Side-chain edits to a nanobody modelled against 5-carboxymethyl-2-hydroxymuconate isomerase

The starting design is a 125-residue nanobody (VHH) that sits with all three complementarity-determining regions (CDRs) against a helix of its target, 5-carboxymethyl-2-hydroxymuconate isomerase from Pseudomonadota. All structures and outcomes described here are computed predictions, untested by experiment.

Target sequence: MPHLIIEYSGNLTDFDTSGALKALNQAVAASGQVADTLDIKARAVRQDTYFVGEPGEDQTRHGFVHVTLLLLAGRTPQAKLAISQSLMEVLQTLHYPPSLRVQFSVELRDMERETYGKAFRPASA

Starting design: EVQLVESGGGLVEAGGSLRLSCVASGLTPRTAGMAWFRQVPGQEREFVSHIGLVLGLTYYADSVKGRFTISRDNAKNAMYLQMNELKPDDTAVYYCAAMELYLGELTSPEGYDFWGQGTQVTVSS

Folding the sequences together gives this model.
Amino acid sequence: MPHLIIEYSGNLTDFDTSGALKALNQAVAASGQVADTLDIKARAVRQDTYFVGEPGEDQTRHGFVHVTLLLLAGRTPQAKLAISQSLMEVLQTLHYPPSLRVQFSVELRDMERETYGKAFRPASA
Amino acid sequence: EVQLVESGGGLVEAGGSLRLSCVASGLTPRTAGMAWFRQVPGQEREFVSHIGLVLGLTYYADSVKGRFTISRDNAKNAMYLQMNELKPDDTAVYYCAAMELYLGELTSPEGYDFWGQGTQVTVSS
Repeated sequence: MPHLIIEYSGNLTDFDTSGALKALNQAVAASGQVADTLDIKARAVRQDTYFVGEPGEDQTRHGFVHVTLLLLAGRTPQAKLAISQSLMEVLQTLHYPPSLRVQFSVELRDMERETYGKAFRPASA
Repeated sequence: EVQLVESGGGLVEAGGSLRLSCVASGLTPRTAGMAWFRQVPGQEREFVSHIGLVLGLTYYADSVKGRFTISRDNAKNAMYLQMNELKPDDTAVYYCAAMELYLGELTSPEGYDFWGQGTQVTVSS
């Protein structure tokens, strides 16, 4: 039941969020750690208000992309590390404004199985 | 502990080709990527190419794009650099490096935790 969230600084103009979401979902699917790949739900959230570093830093020169992947608990540390590293590989291949130093981060979080709910409503045409 | 051994360097005429090899031992699931750097005496180590160890995604310095190809043989724990259309400016000692976790920049020597001893490449005009 993976939930993938991209949070990115608003100065990443022309950031291809659709391409990033597709590539990141493909990396999660390729891990072999998700039985039904339709369960992978990804979204991107632009951060219009943000601050990098300390006061005095030139905010026009810094950007960031942070990816959170929420997974139901139970995977091994090695499996989660491989997923985290694959997402980092994807992030570093994407296009960013050349005037910015862009910081990338990936965080995996386990969701509690005993409190997670899931259902679906069939499409009715 | 990760140990890296480079081979395949030598003397080659401009326009020629060389294939470098890096054999790794002690790789763990924490090893995120491998790279080639090069160094001319009196200068800082220069990034050449990087390969991620989970997806195999590659990244190249602009100066070598289209001429160099990084690749990996997972079964042999070996990384290769195919260098084509060599120029005198490619003359350097080439180092294999390995990165534990993506906690640094992939194009910076400071992001790499383990280094080989280097192999000399000399391109004559």

Numbering runs sequentially along each chain and follows no antibody scheme. Residues belong to the binder unless identified as the target's.

In CDR2, Val54, Leu55, Gly56 and Leu57 form backbone hydrogen bonds with target Glu89, while the loop's hydrophobic side chains cover target Ser86, Glu89, Val90 and Thr93. CDR1 meets target Gln85 through Arg30 and Ala32. In CDR3, Leu101 rests on target Leu81, Tyr102 lies across target Gln85, Met88 and Glu89, and Leu106 contacts target Gln92. Glu105 forms a salt bridge with target Arg101. Each variant is made from, and compared with, the best design so far, called the incumbent.

(1) After the edit of leucine 106 to isoleucine, the modelled interface is plausibly more stable. Both isomers lie against target Gln92, so the contacts do not explain the gain. Isoleucine branches closer to the backbone and may restrict this part of CDR3 in a useful way. The variant becomes the incumbent.

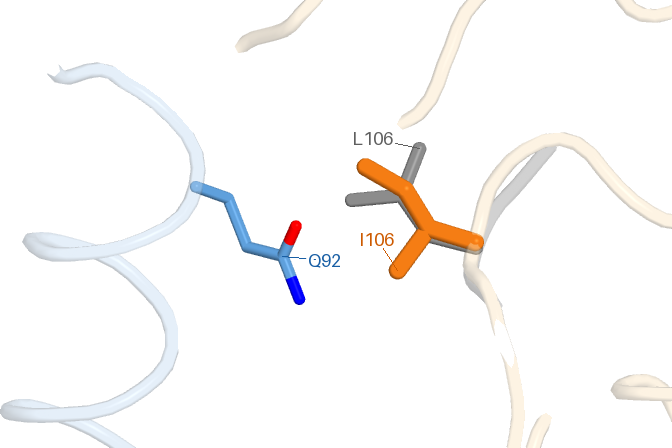
Leucine 106 to isoleucine beside target Gln92, with the old side chain in gray, the new one in orange and the target in blue. Throughout, dashed lines are the polar contacts of just the one model drawn; the discussion ignores those that don't recur across predictions.

(2) If proline 29 to asparagine and glycine 52 to phenylalanine are engineered into the binder, the target is predicted to find it a much looser partner. Asn29 gains a backbone hydrogen bond with target Gln85, and Phe52 presses on target Glu89, Gln92 and Thr93. However, Arg30 and Ala32 lose their hold on target Gln85, and Gly56 its bond to target Glu89. The ring may crowd CDR2, although the two edits are not separated. Neither is kept.

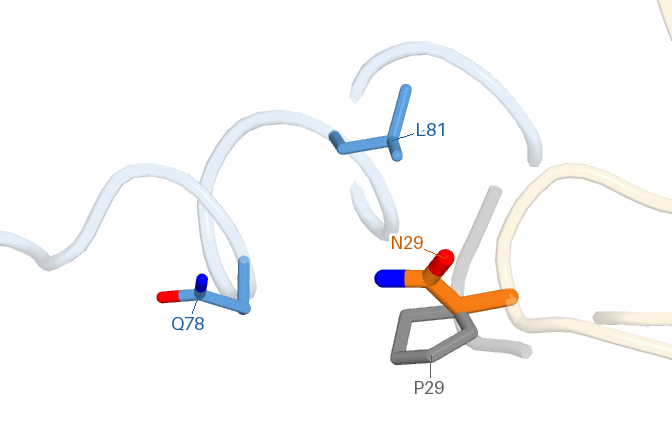
Proline 29 to asparagine, with target Gln78 and Leu81.

(3) Together, glycine 56 to histidine and isoleucine 106 to glutamate are predicted to be strongly unfavorable for binding. In the incumbent, Gly56 bonds with target Glu89 and Ile106 leans on target Gln92. The variant cannot be placed reliably on the target, so added bulk in CDR2 and added charge in CDR3 both remain possible causes. The incumbent stands.

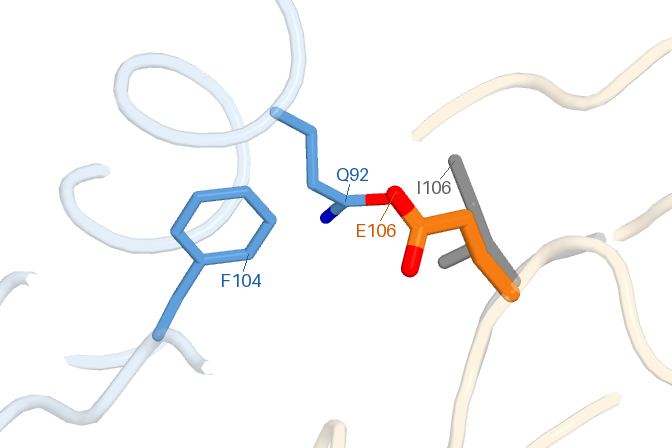
Isoleucine 106 to glutamate, with target Gln92 and Phe104.

(4) Under the edit of alanine 32 to isoleucine, predicted affinity goes down sharply. The small Ala32 fits against target Gln85, whereas the variant has no dependable binding arrangement. A branched side chain probably needs more room than this CDR1 position offers, and alanine is retained.

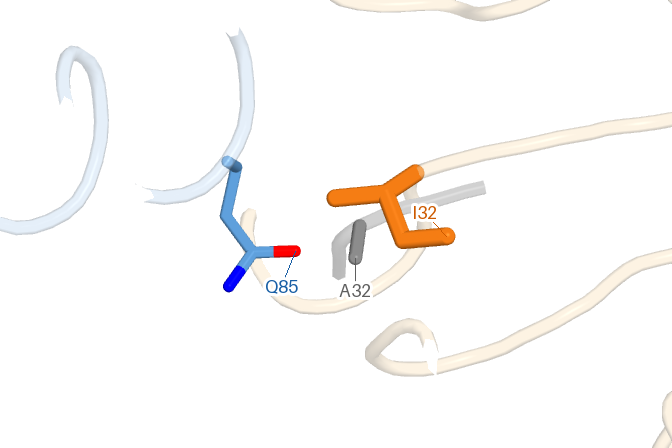
Alanine 32 to isoleucine, with target Gln85.

(5) After glycine 56 to tyrosine and leucine 101 to isoleucine, the computed interface is plausibly less stable. Tyr56 preserves the backbone hydrogen bond with target Glu89, but Ile101 gives up leucine's contact with target Leu81 and only grazes target Gln85. Lost hydrophobic packing could account for the decline, as could the loss of a flexible glycine. Both edits are dropped.

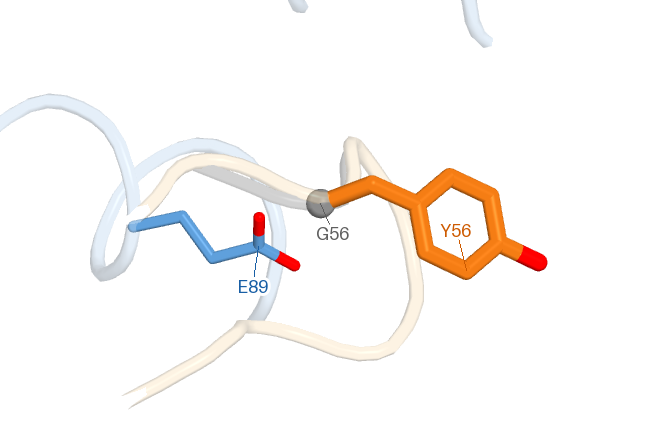
Glycine 56 to tyrosine, with target Glu89.

(6) With proline 29 to serine and valine 54 to tyrosine built in, the target is expected to find the binder a much tighter partner. Pro29 only brushes the helix, and Ser29 makes no lasting contact. Tyr54 lies on target Gln85 and Ser86, where valine meets target Ala82 and Ser86, and keeps the bond to target Glu89. Target Gln85 exchanges its contacts with Arg30 and Ala32 for packing by Leu101 and a backbone hydrogen bond with Tyr102. Tyr59 reaches target His95, and the Glu105 salt bridge disappears. The broad ring plausibly drives this rearrangement, though this variant cannot establish that. Both edits enter the incumbent.

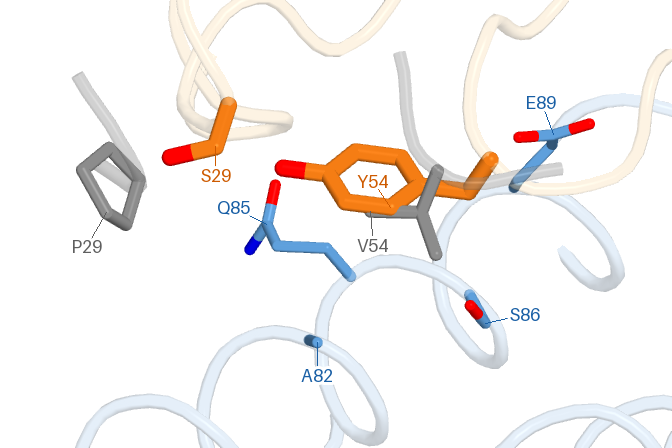
Valine 54 to tyrosine and proline 29 to serine, with target Ala82, Gln85, Ser86 and Glu89.

(7) The pairing of tyrosine 59 to threonine with leucine 101 to asparagine is computed to be highly unfavorable for binding. Tyr59 covers target Thr93 and His95, while the shorter threonine scarcely reaches target Gln92 and Thr93. Asn101 stays on target Gln85 but leaves target Leu81, and Ile106 loses a backbone hydrogen bond with target Gln92. Thinner packing at both ends of the site is a likely cause. The incumbent is unchanged.

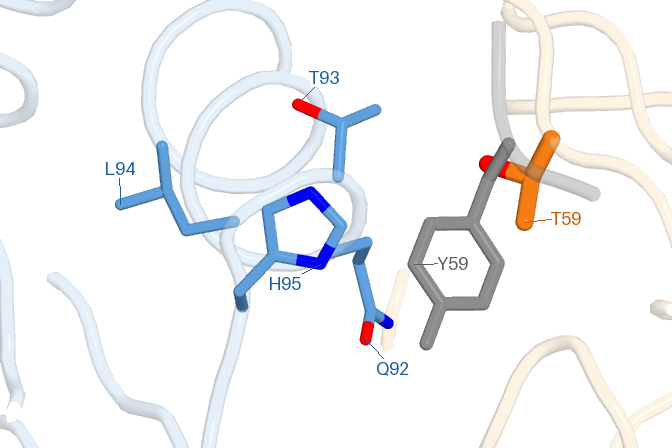
Tyrosine 59 to threonine, with target Gln92, Thr93, Leu94 and His95.

(8) Under leucine 55 to phenylalanine and leucine 101 to methionine, modelled affinity goes down. Phe55 keeps leucine's contacts with target Ala27, Ser86 and Glu89 and adds target Ala30 and Val90. Met101 retains the same partners, but Tyr59 parts from target His95. The larger ring may shift the binder, or the flexible methionine may cost more to hold in place. Neither edit is carried forward.

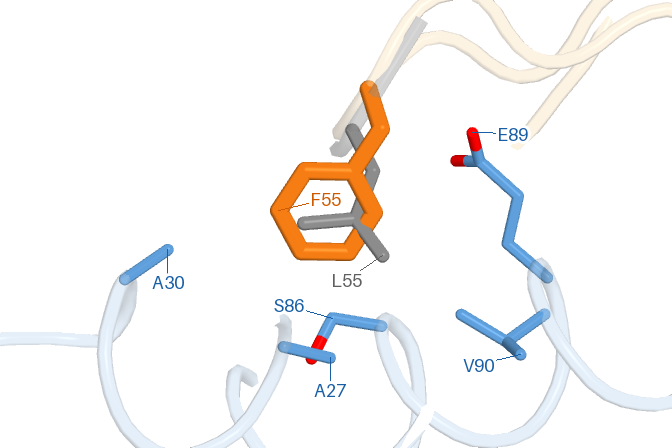
Leucine 55 to phenylalanine, with target Ala27, Ala30, Ser86, Glu89 and Val90.

(9) After tyrosine 54 to leucine and leucine 101 to histidine, the predicted interface is plausibly far less stable. Leu54 still engages target Gln85 and Glu89 but no longer covers target Ser86, and the more polar His101 only skims target Leu81 and Gln85. Both edits reduce packing on the same stretch of helix, so either may be responsible. The variant is set aside.

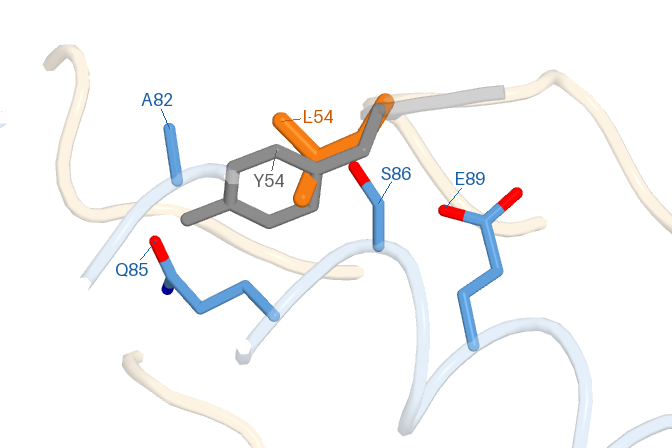
Tyrosine 54 to leucine, with target Ala82, Gln85, Ser86 and Glu89.

(10) If glycine 56 to arginine and tyrosine 102 to valine are introduced, the target is predicted to find the binder a far looser partner. No trustworthy complex emerges. Valine is probably too short to replace a ring spanning target Gln85, Met88 and Glu89, and arginine may disturb the turn in which Gly56 bonds with target Glu89. The effects cannot be told apart, and the incumbent remains.

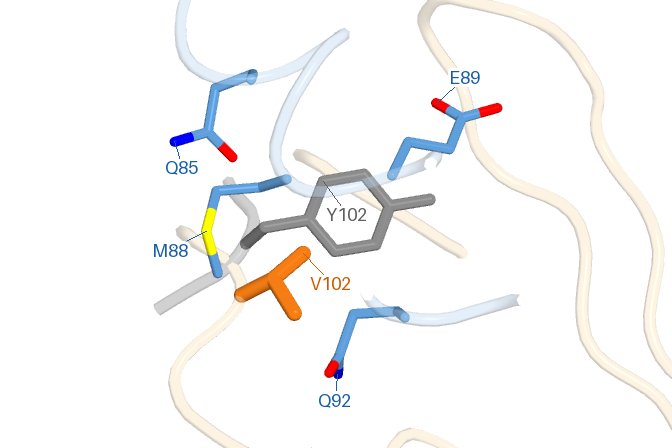
Tyrosine 102 to valine, with target Gln85, Met88, Glu89 and Gln92.

(11) The edit of glycine 52 to lysine is predicted to be strongly unfavorable for binding. Gly52 makes only glancing contact with target Glu89, and with lysine the binder finds no well-defined position. A positive charge might seem suited to the nearby glutamate, but this result and the phenylalanine of variant 2 both suggest too little space for a large side chain. Glycine stays.

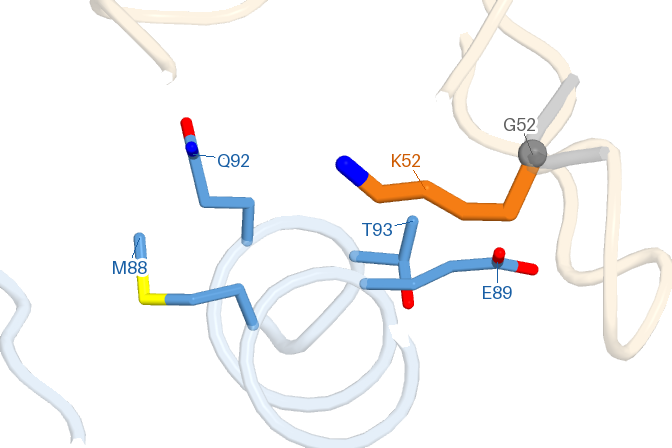
Glycine 52 to lysine, with the variant laid onto the incumbent's pose beside target Met88, Glu89, Gln92 and Thr93.

(12) Under leucine 53 to tyrosine and glutamate 105 to aspartate, computed affinity holds about steady. Before and after, position 53 lies at the margin of target Glu89 and position 105 at the margin of target Gln92, which may explain the tolerance. Tyr54 picks up target Ala82 without evident benefit. The incumbent is retained.

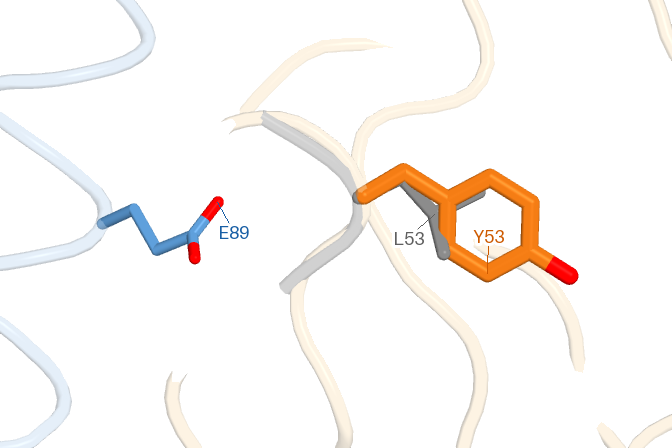
Leucine 53 to tyrosine, with target Glu89.

(13) After tyrosine 54 to phenylalanine and isoleucine 106 to serine, the modelled interface is plausibly much less stable. Phe54 keeps tyrosine's contacts and adds target Ala82. Ser106 hydrogen-bonds with target Gln92 but lacks isoleucine's packing there. Gly104 loses its backbone bond to that residue, Tyr102 its packing against target Gln85, and Tyr59 its contact with target His95. This suggests a loosened CDR3, although the missing tyrosine hydroxyl may also matter. Neither edit is kept.

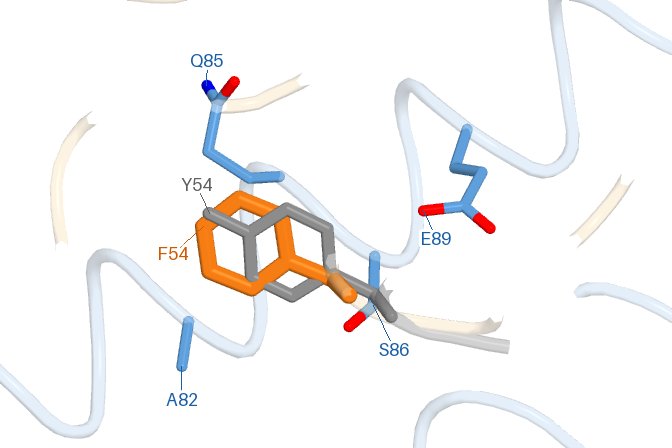
Tyrosine 54 to phenylalanine, with target Ala82, Gln85, Ser86 and Glu89.

(14) If leucine 53 to phenylalanine and glutamate 105 to serine are engineered in, the target is expected to find the binder a tighter partner. Position 53 goes from faint contact to a backbone hydrogen bond with target Glu89, and Tyr54 extends to target Ala82. Ser105, like glutamate, hardly meets target Gln92. The new bond, absent in variant 12, may reflect a better-seated CDR2, but removing a negative charge could also help. This variant becomes the incumbent.

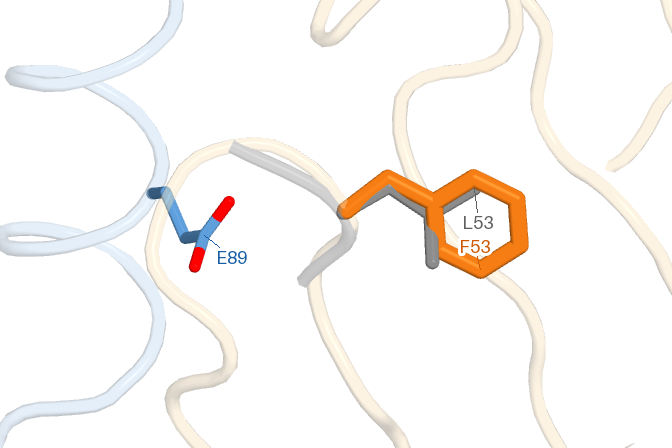
Leucine 53 to phenylalanine, with target Glu89.

(15) Returning tyrosine 54 to valine is computed to be highly unfavorable for binding. Valine keeps target Ala82, Ser86 and Glu89 but releases target Gln85, which regains Arg30 and Ala32 while losing Leu101 and the backbone bond with Tyr102. Tyr59 also leaves target Thr93. This single edit undoes much of the rearrangement in variant 6, supporting tyrosine as the main source of that gain. Tyr54 is retained.

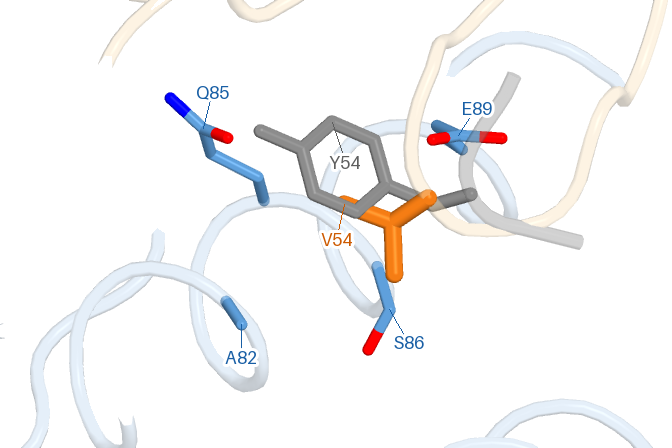
Tyrosine 54 to valine, with target Ala82, Gln85, Ser86 and Glu89.

(16) Under alanine 32 to tyrosine, predicted affinity falls steeply. Ala32 now only brushes target Gln85 and Glu89. Tyr32 settles against target Gln85, but Leu101 loses that contact, Phe53 its bond to target Glu89, and Leu55 its reach to target Ala27. As with isoleucine in variant 4, bulk here appears to unseat the binder. Alanine stays.

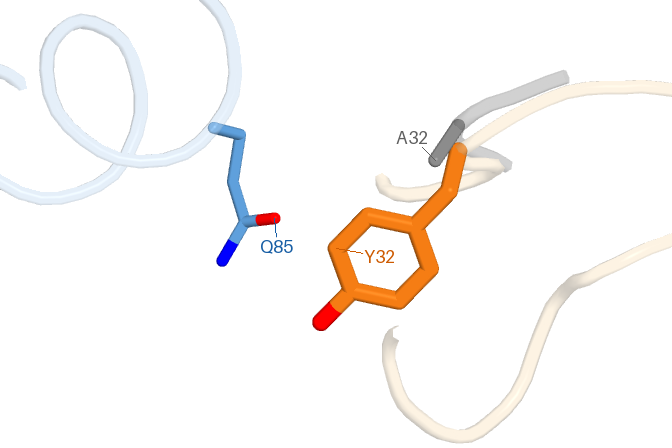
Alanine 32 to tyrosine, with target Gln85.

(17) After glycine 52 to lysine, now made beside Phe53, the computed interface is plausibly far less stable. Glycine's light contact with target Glu89 again gives way to a complex with no reliable geometry. The apparent lack of room persists in the newer incumbent, and the edit is discarded.

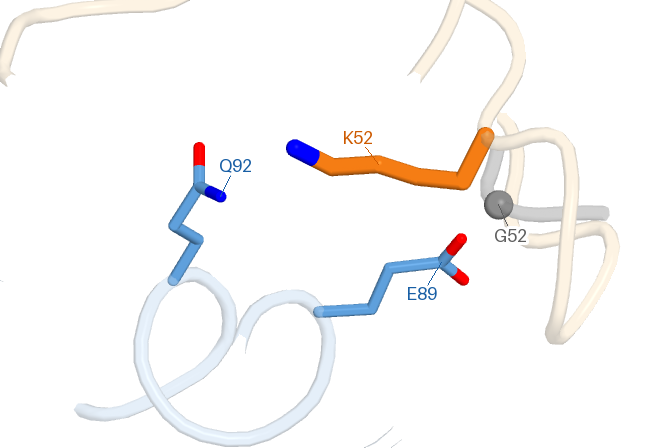
Glycine 52 to lysine, with target Glu89 and Gln92.

(18) With leucine 55 to isoleucine and leucine 101 to glycine, the target is predicted to find the binder a looser partner. Ile55 holds target Ser86 and Glu89 but falls short of target Ala27, and Gly101 has no side chain to lay against target Gln85. Either loss of packing could explain the result, and the incumbent stands.

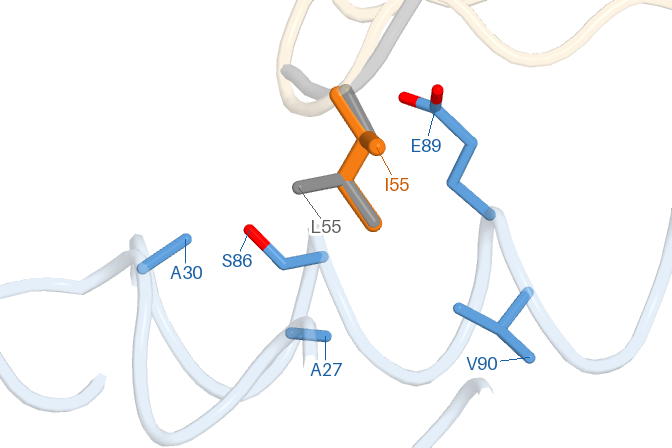
Leucine 55 to isoleucine, with target Ala27, Ala30, Ser86, Glu89 and Val90.

The best design overall is variant 14, which carries proline 29 to serine, leucine 53 to phenylalanine, valine 54 to tyrosine, glutamate 105 to serine and leucine 106 to isoleucine. Its interface is modelled with confidence, and it is predicted to bind far better than the starting design.

Final design: EVQLVESGGGLVEAGGSLRLSCVASGLTSRTAGMAWFRQVPGQEREFVSHIGFYLGLTYYADSVKGRFTISRDNAKNAMYLQMNELKPDDTAVYYCAAMELYLGSITSPEGYDFWGQGTQVTVSS

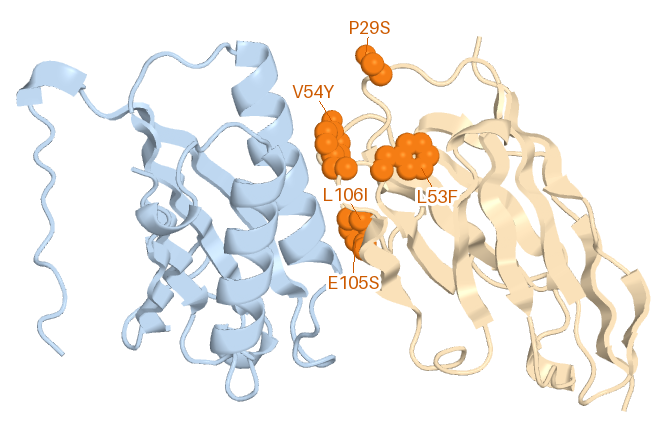
The whole final complex, with the target in pale blue, the binder in pale orange and side chains that differ from the start as orange spheres.

The predictions favor a binder that surrounds target Glu89 with backbone hydrogen bonds from positions 53 to 57 and covers the adjoining helix with aromatic and aliphatic side chains. Single edits support tyrosine over valine at 54, across target Ala82, Gln85 and Ser86, and isoleucine over leucine at 106, against target Gln92. Paired edits point less directly to leucine at 55 and 101, tyrosine at 59 and 102, and Phe53 together with Ser105. Leu57 on target Val90 and Thr93, Gly104 bonded to target Gln92, and framework Lys65 bonded to target His95 complete the interface, though no edit tests them.

The predictions disfavor bulk at Gly52 and Ala32, and every variant that replaces Gly56 or Leu101, or makes position 106 polar, also fares worse, always alongside another edit. The starting salt bridge appears dispensable. Overall, the modelled target favors added packing that leaves the backbone bonds around its Glu89 intact, with small residues kept where the loops appear to need room.